# A minibinder for a Nocardia recombinase family protein

A tyrosine with arginines for neighbours is the landmark of this site on the target, a recombinase family protein from Nocardia. The site spans helices and loops, and also includes histidines, threonines and a small glycine–alanine patch.

Target sequence, possibly a single domain of the protein: MRCSDEALTVIIELYDAKWSYRRIAAVLNEKGLSTPAGTAPWNGAHVHRLVRTVGARETAAALGKPLVLNRR

Starting binder, 80 residues: SELQDKIENFLVENFADKFLAAIRKAKSAKDLEKKLDKVKKEARAAAKKALGISSKEALNILESAVESVAKQFVEDHINQ

The predicted pose of the binder on its target:
């Protein structure tokens, strides 16, 4: 995984709960969790890209919370 | 605001590929500005129509959200 296990878990859980990308990014930043590059605060585009990675999708599926990409 | 949140989510969901294509194809900072302006105009119109945005206050929020999302994709690209 390119980000911490805690960050990935937060993303998977909140995405499954239908939170917006912006709100998920805000939670990650409030918790002091680093982006995969480790140098910038999270934004919604970072979260959007992460949920489309194979690693995130496989981890989410293994947790029983598959990432459905066309939320609206 | 709730409106900004809704607009940004719409833009990220529906325009990510177009923003990223503009960023990847840009040959200079000036070219990037031109390509992003085109995507921003398209994105603004789509969000205005889809979300029924018409008041002056909501249009200002829409403009801010469009600029914010474009910047987010640029920042995401740089941080890869």
């Amino acid at each position: 995984m390119r980000c911490s296990d805690e960050a990935l878990t937060v993303i998977i859980e909140l995405y499954d709960a239908k939170w917006s990308y912006r709100r998920i990014a805000a939670v990650l930043n409030e918790k002091g969790l680093s982006t995969p590059a480790g140098t910038a605060p999270w934004n919604g585009a970072h979260v959007h890209r992460l949920v489309r990675t194979v690693g995130a999708r496989e981890t989410a599926a293994a947790l029983g919370k598959p990432l459905v990409l066309n939320r609206r | 605001s709730e409106l900004q949140d809704k607009i940004e989510n719409f833009l990220v969901e529906n325009f990510a590929d177009k923003f990223l294509a503009a960023i990847r194809k840009a040959k200079s900072a000036k070219d990037l500005e031109k390509k992003l302006d085109k995507v921003k105009k398209e994105a603004r119109a789509a969000a205005k129509k889809a979300l029924g945005i018409s008041s002056k206050e909501a249009l200002n929020i829409l403009e801010s959200a469009v600029e914010s999302v474009a910047k987010q994709f640029v920042e995401d690209h740089i941080n890869q």

The binder's first helix lies against target Tyr21, while its third meets target Asn43, Ala45 and Arg49. All structures and binding changes here come from computational prediction rather than laboratory measurement. Each candidate carries mutations in the binder and is compared with the parent sequence, the best design up to that point.

## Glu8→Asp + Val12→Ala + Asp76→Glu

Binder Glu8 grazes target Arg22, and Val12 rests on target Tyr21 and His48. Binder Asp76 lies against target Ala45, His46 and Arg49, forming a salt bridge with the arginine. Following these mutations, the binder is predicted to bind more weakly.

Ala12 and Glu76 keep the same partners, and Asp8 gains a salt bridge to target Arg22. Alanine may fill its space less well, or the longer glutamate may fit awkwardly, but the effects cannot be separated.

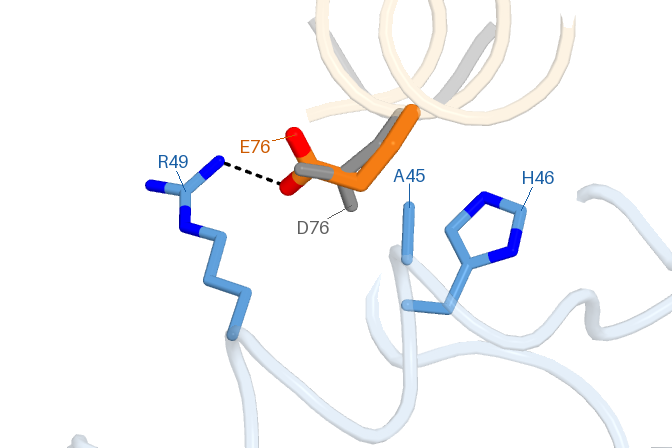
Asp76→Glu beside target Ala45, His46 and Arg49, with the old side chain gray, the new one orange and target residues blue. Here and below, any dashes link polar atoms that lie close in one sampled model; the discussion ignores those that don't recur across predictions.

## Asp5→Thr + Asp76→Asn

Binder Asp5 only brushes target Ser20, Arg22 and Arg23, whereas Asp76 pairs with target Arg49. The predicted direction for binding is steeply downward.

No reliable arrangement of the complex emerges. Removing two negative charges opposite an arginine-rich surface is a plausible cause.

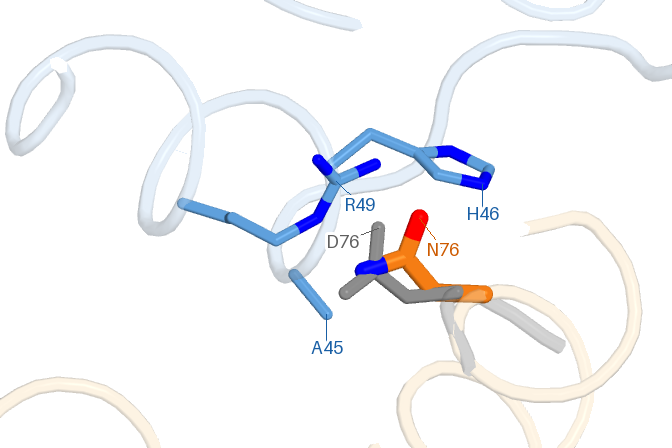
Asp76→Asn, overlaid on the parent's pose, with target Ala45, His46 and Arg49.

## Gln4→Tyr + Phe73→Met

Binder Gln4 leans on target Arg22, and Phe73 on target Ala45. As for this pair of mutations, modelled binding suffers badly.

The binder's placement becomes too uncertain to assign contacts. The phenyl ring may support the third helix better than flexible methionine does, though the added tyrosine could equally be responsible.

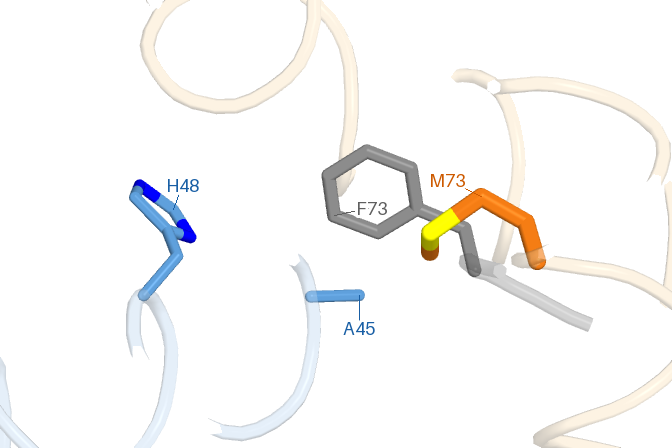
Phe73→Met near target Ala45 and His48.

## Asn9→Asp + Val69→Ile

Binder Asn9 touches target Ser20 and Tyr21 and hydrogen-bonds to the tyrosine's backbone; Val69 has no lasting target contact. With both mutations in place, predicted binding stays about level, and the parent sequence is kept.

Asp9 preserves the asparagine's contacts and adds a salt bridge to target Arg71. An extra ion pair need not bring a net gain, since charged groups must shed water to meet.

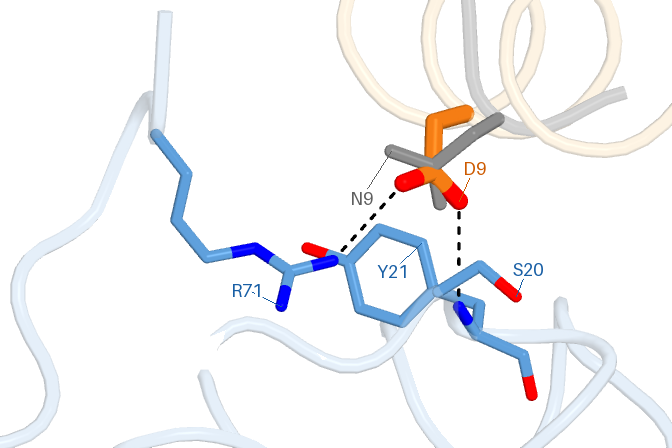
Asn9→Asp with target Ser20, Tyr21 and Arg71.

## Gln4→Arg + Asn9→Asp

Here binder Gln4 again starts against target Arg22, and Asn9 against target Ser20 and Tyr21. Following the two mutations, the candidate is expected to bind more strongly, and it becomes the parent sequence.

Asp9 again bridges to target Arg71, and binder Asp5 settles against target Ser20. Arg4 lies against target Arg22 despite their like charges. Arginines can stack, so Arg4 may help; alternatively, Ile69 may have masked a benefit of Asp9 in the previous candidate.

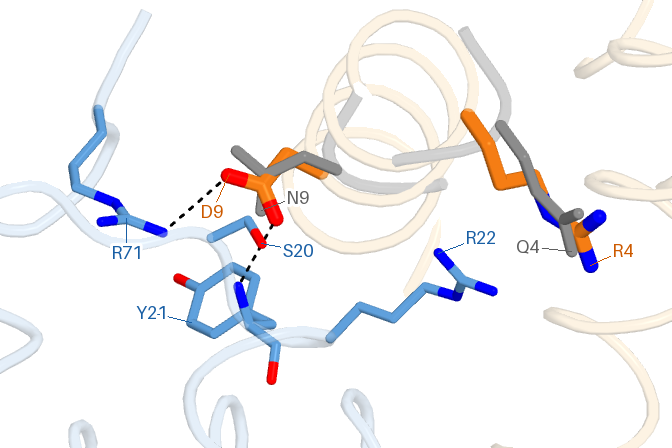
Gln4→Arg + Asn9→Asp with target Ser20, Tyr21, Arg22 and Arg71.

## Ala16→Gln

Binder Ala16, in the first helix, makes glancing contact with target His48. For this mutation, computed binding heads sharply downward.

The complex has no dependable geometry. Glutamine probably needs more room than is available at this position.

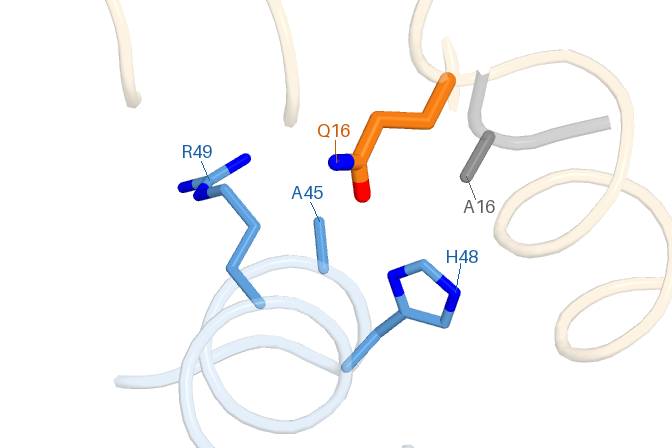
Ala16→Gln near target Ala45, His48 and Arg49.

## Asn79→Asp

Asn79, in the binder's terminal loop, skims target Ala37, Thr39 and His46. In the case of Asn79→Asp, predicted binding improves, and the mutation is carried forward.

Asp79 hydrogen-bonds to target Thr39 and His46 and rests against the histidine, while binder Glu13 gains contact with target Asn70. Aspartate is nearly the size of asparagine, so the gain likely reflects the carboxylate's strength as a hydrogen-bond acceptor.

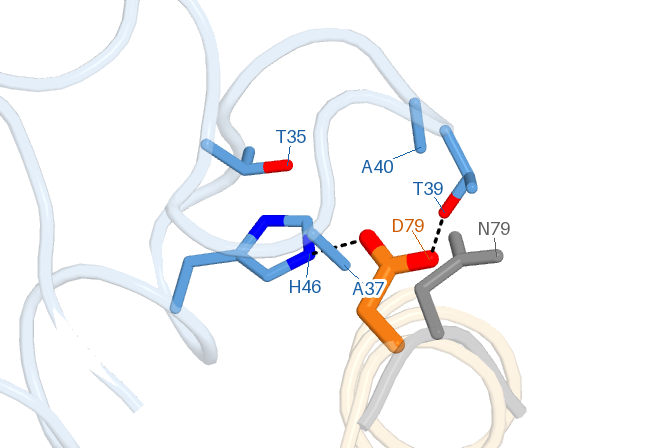
Asn79→Asp among target Thr35, Ala37, Thr39, Ala40 and His46.

## Glu13→Leu

Binder Glu13, in the first helix, hydrogen-bonds to target Tyr21, touches target Asn70 and forms a salt bridge with target Arg52. With leucine in place, modelled binding falls steeply.

No trustworthy binding mode remains. Leucine's side chain cannot hydrogen-bond, which presumably leaves these polar partners unsatisfied.

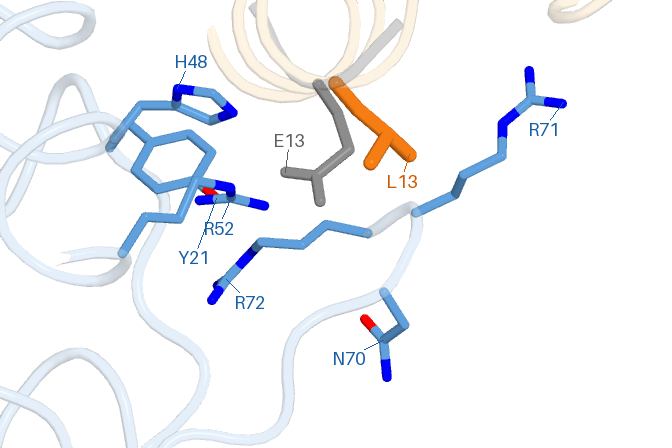
Glu13→Leu, overlaid on the parent's pose, with target Tyr21, Arg52, Asn70 and Arg71.

## Asp5→Asn + Phe73→Val

Binder Asp5 now touches target Ser20 and Arg23 and pairs with target Arg22, while Phe73 sits on target Ala45. Following these mutations, the binder is predicted to bind far more weakly.

Its position on the target is unresolved. Lost charge, lost bulk or valine's poor helix propensity could each contribute.

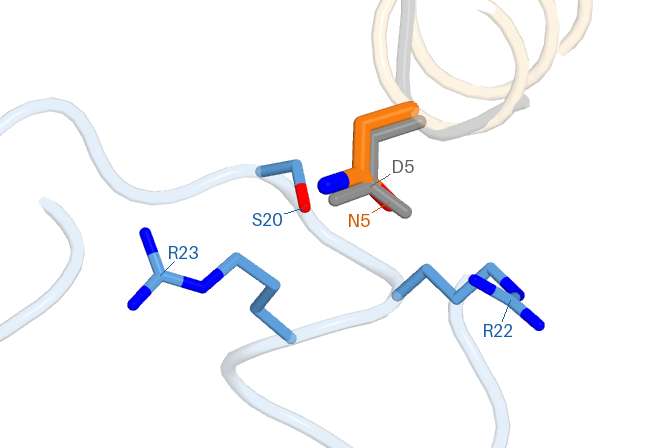
Asp5→Asn, overlaid on the parent's pose, with target Ser20, Arg22 and Arg23.

## Ile61→Ala

Ile61, in the binder's third helix, makes no persistent contact with the target. Predicted binding shows essentially no movement in either direction, and the parent sequence stands.

Ala61 also stays off the interface, which probably explains the tolerance.

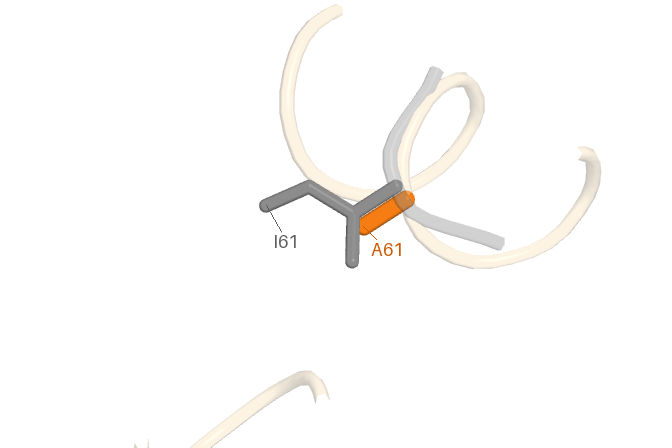
Ile61→Ala, with no target residue near enough to draw.

## Phe10→Trp + Ala16→Pro

In the binder's first helix, Phe10 has no regular target partner and Ala16 just reaches target His48. As for these mutations, expected binding suffers greatly.

Trp10 remains out of contact. Pro16 presses on target His48, while binder Arg4 loses its packing against target Arg22, and binder Asp5 against target Ser20 and Arg23. Proline may distort the helix, although a contribution from tryptophan cannot be excluded.

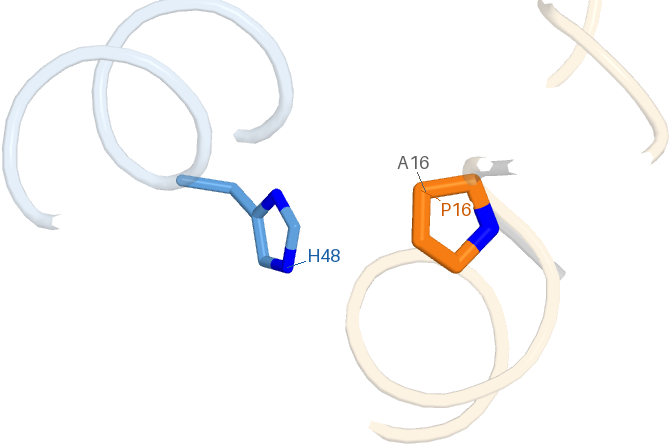
Ala16→Pro beside target His48.

## Val12→Phe + Ile61→Ala + Gln72→Asn

Binder Val12 touches target Tyr21 and His48, and Ile61 lies outside the interface. Binder Gln72 contacts target Asn43 and hydrogen-bonds to the backbone of target Gly44 and Ala45. With all three mutations in place, predicted binding rises, and this candidate becomes the parent sequence.

Phe12 keeps valine's partners and extends onto target Gly44 and Ala45. The shorter Asn72 gives up the bonds to that patch but holds target Asn43. A ring covering these small residues is a plausible source of the gain. Ile61→Ala alone makes little difference, but the other two mutations cannot be disentangled.

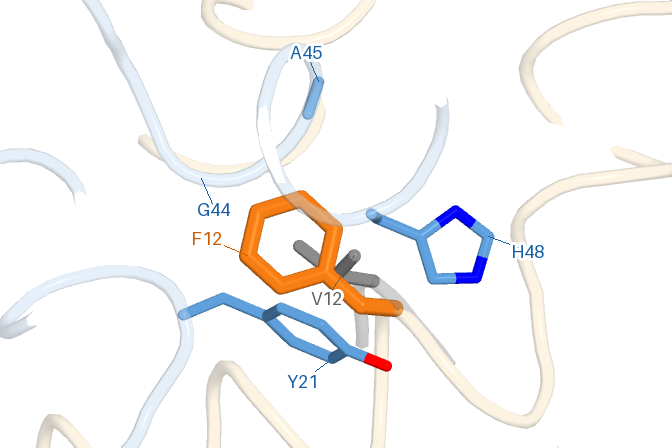
Val12→Phe with target Tyr21, Gly44, Ala45 and His48.

## Glu13→Asn

Binder Glu13 now forms salt bridges with target Arg52 and Arg71, besides contacting target Tyr21 and Asn70. Following Glu13→Asn, the binder is predicted to bind about as strongly as before, and glutamate is retained.

Asn13 hydrogen-bonds to target Tyr21, Arg52 and the backbone of Arg71. Set beside the leucine result, this suggests that hydrogen bonding matters more here than charge.

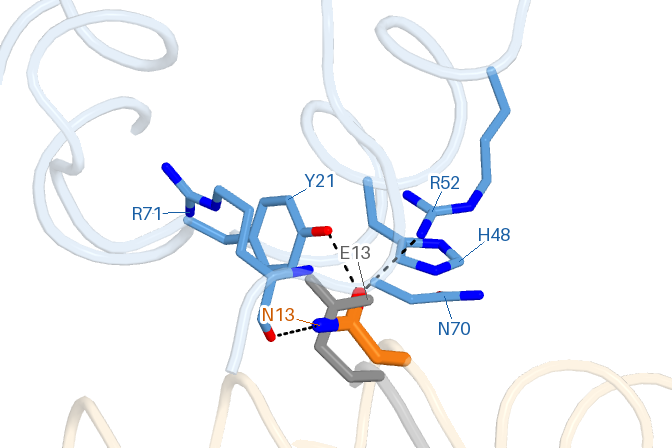
Glu13→Asn with target Tyr21, His48, Arg52, Asn70 and Arg71.

## Asp9→Val + Asp79→Glu

Binder Asp9 engages target Ser20, Tyr21 and Arg71, while Asp79 now hydrogen-bonds to target Thr35, Thr39 and His46. The direction of computed binding is strongly downward.

The binder cannot be placed with any assurance. Valine cannot reproduce aspartate's polar contacts, and glutamate may overshoot the threonine loop; either could account for the loss.

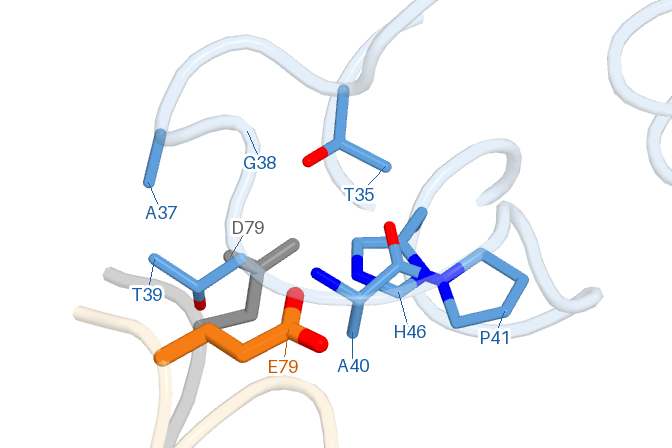
Asp79→Glu, overlaid on the parent's pose, with target Thr35, Thr39, Ala40 and His46.

## Asn72→Leu

Binder Asn72, in the third helix, lies against target Asn43 and hydrogen-bonds to it through its own backbone. In the case of Asn72→Leu, predicted binding suffers severely.

No well-defined complex results. Leucine could make the same backbone bond, so the contacts do not fully explain this. Since glutamine and asparagine are both accommodated, the position may need a polar side chain.

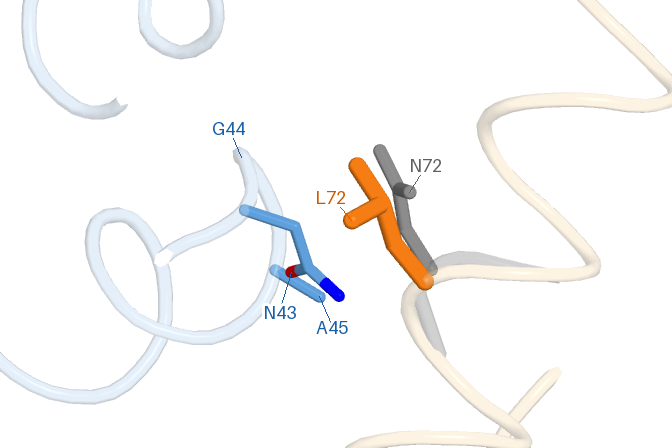
Asn72→Leu, overlaid on the parent's pose, with target Asn43, Gly44 and Ala45.

## Asp5→Arg + Asp76→Glu

Binder Asp5 hydrogen-bonds to target Ser20, and Asp76 meets target Ala45, His46 and Arg49. With these mutations in place, modelled binding falls a long way.

Glu76 keeps its salt bridge, while Arg5 touches target Ser20 without the hydrogen bond. Binder Asp9 and Glu75 also lose hydrogen bonds, to target Tyr21 and Asn43 respectively. Repulsion between Arg5 and nearby target arginines may shift the binder, though Glu76 could share the blame.

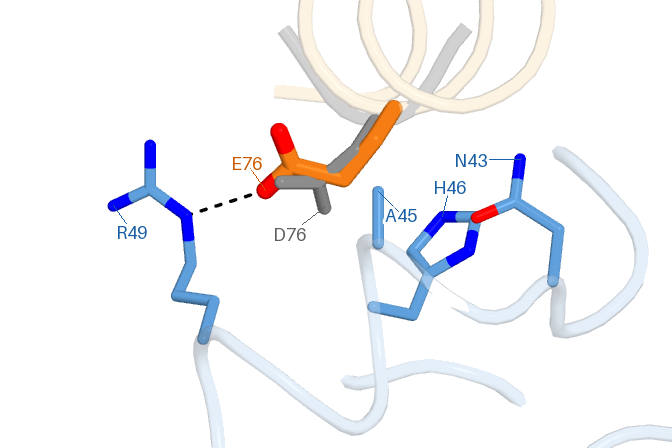
Asp76→Glu with target Asn43, Ala45, His46 and Arg49.

## Glu8→Pro + Glu75→Pro + Asp79→Asn

Binder Glu8 pairs with target Arg22, Glu75 hydrogen-bonds to target Asn43, and Asp79 to target Thr35, Thr39 and His46. Following these mutations, the binder is expected to bind much more weakly.

No credible docking is found. Three carboxylates disappear and both interface helices receive a proline, so charge and fold may both be compromised.

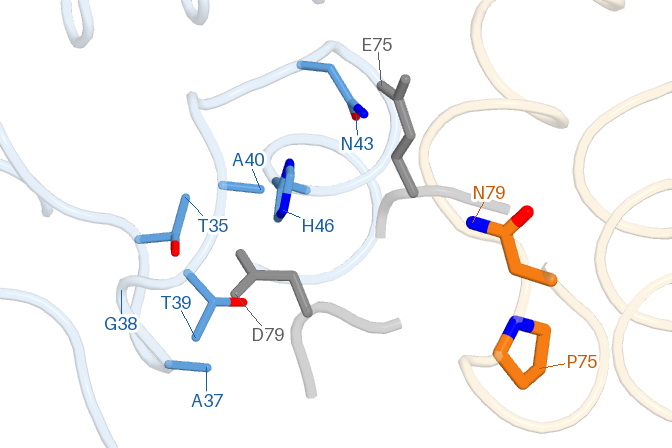
Glu75→Pro + Asp79→Asn, overlaid on the parent's pose, with target Thr35, Thr39, Asn43 and His46.

## The resulting binder

The best design carries Gln4→Arg + Asn9→Asp + Val12→Phe + Ile61→Ala + Gln72→Asn + Asn79→Asp. It is predicted to bind far better than the starting binder, with a confidently modelled interface.

Its sequence: SELRDKIEDFLFENFADKFLAAIRKAKSAKDLEKKLDKVKKEARAAAKKALGISSKEALNALESAVESVAKNFVEDHIDQ

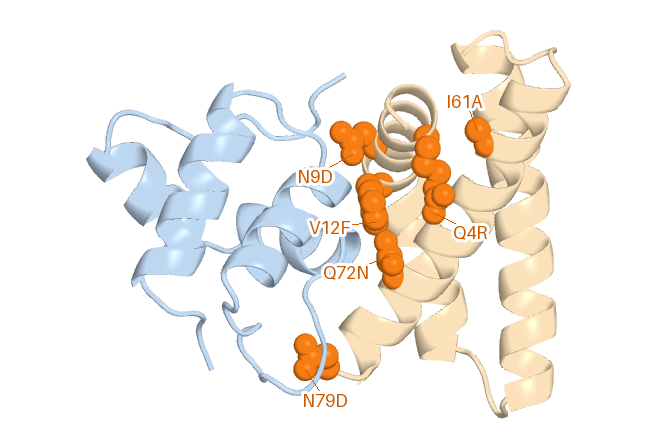
The whole complex, with the target pale blue, the binder pale orange and side chains that differ from the start as orange spheres.

## What this target wants from a binder

The predictions favor an acidic, hydrogen-bonding face with aromatic packing. On the binder's first helix, Asp9 links target Tyr21 and Arg71, and Phe12 spans target Tyr21, Gly44, Ala45 and His48, although neither mutation is assessed alone. Position 13 needs a hydrogen-bonding side chain, with glutamate and asparagine serving about equally.

Toward the binder's other end, the predictions favor an amide at 72 beside target Asn43, phenylalanine at 73 against target Ala45, and aspartate at 76 opposite target Arg49. Evidence for the last two, and for keeping binder Asp5, comes only from combined mutations. The clearest single gain is aspartate at 79, which ends up bonded to target Thr35, Thr39 and His46.

The same predictions argue against leucine at binder positions 13 or 72, replacing the small Ala16, and placing proline in the interface helices. Candidates that remove the charge at 5 or lengthen the aspartates at 76 or 79 also fare poorly, suggesting that this arginine-rich site calls for acids of suitable reach in particular places.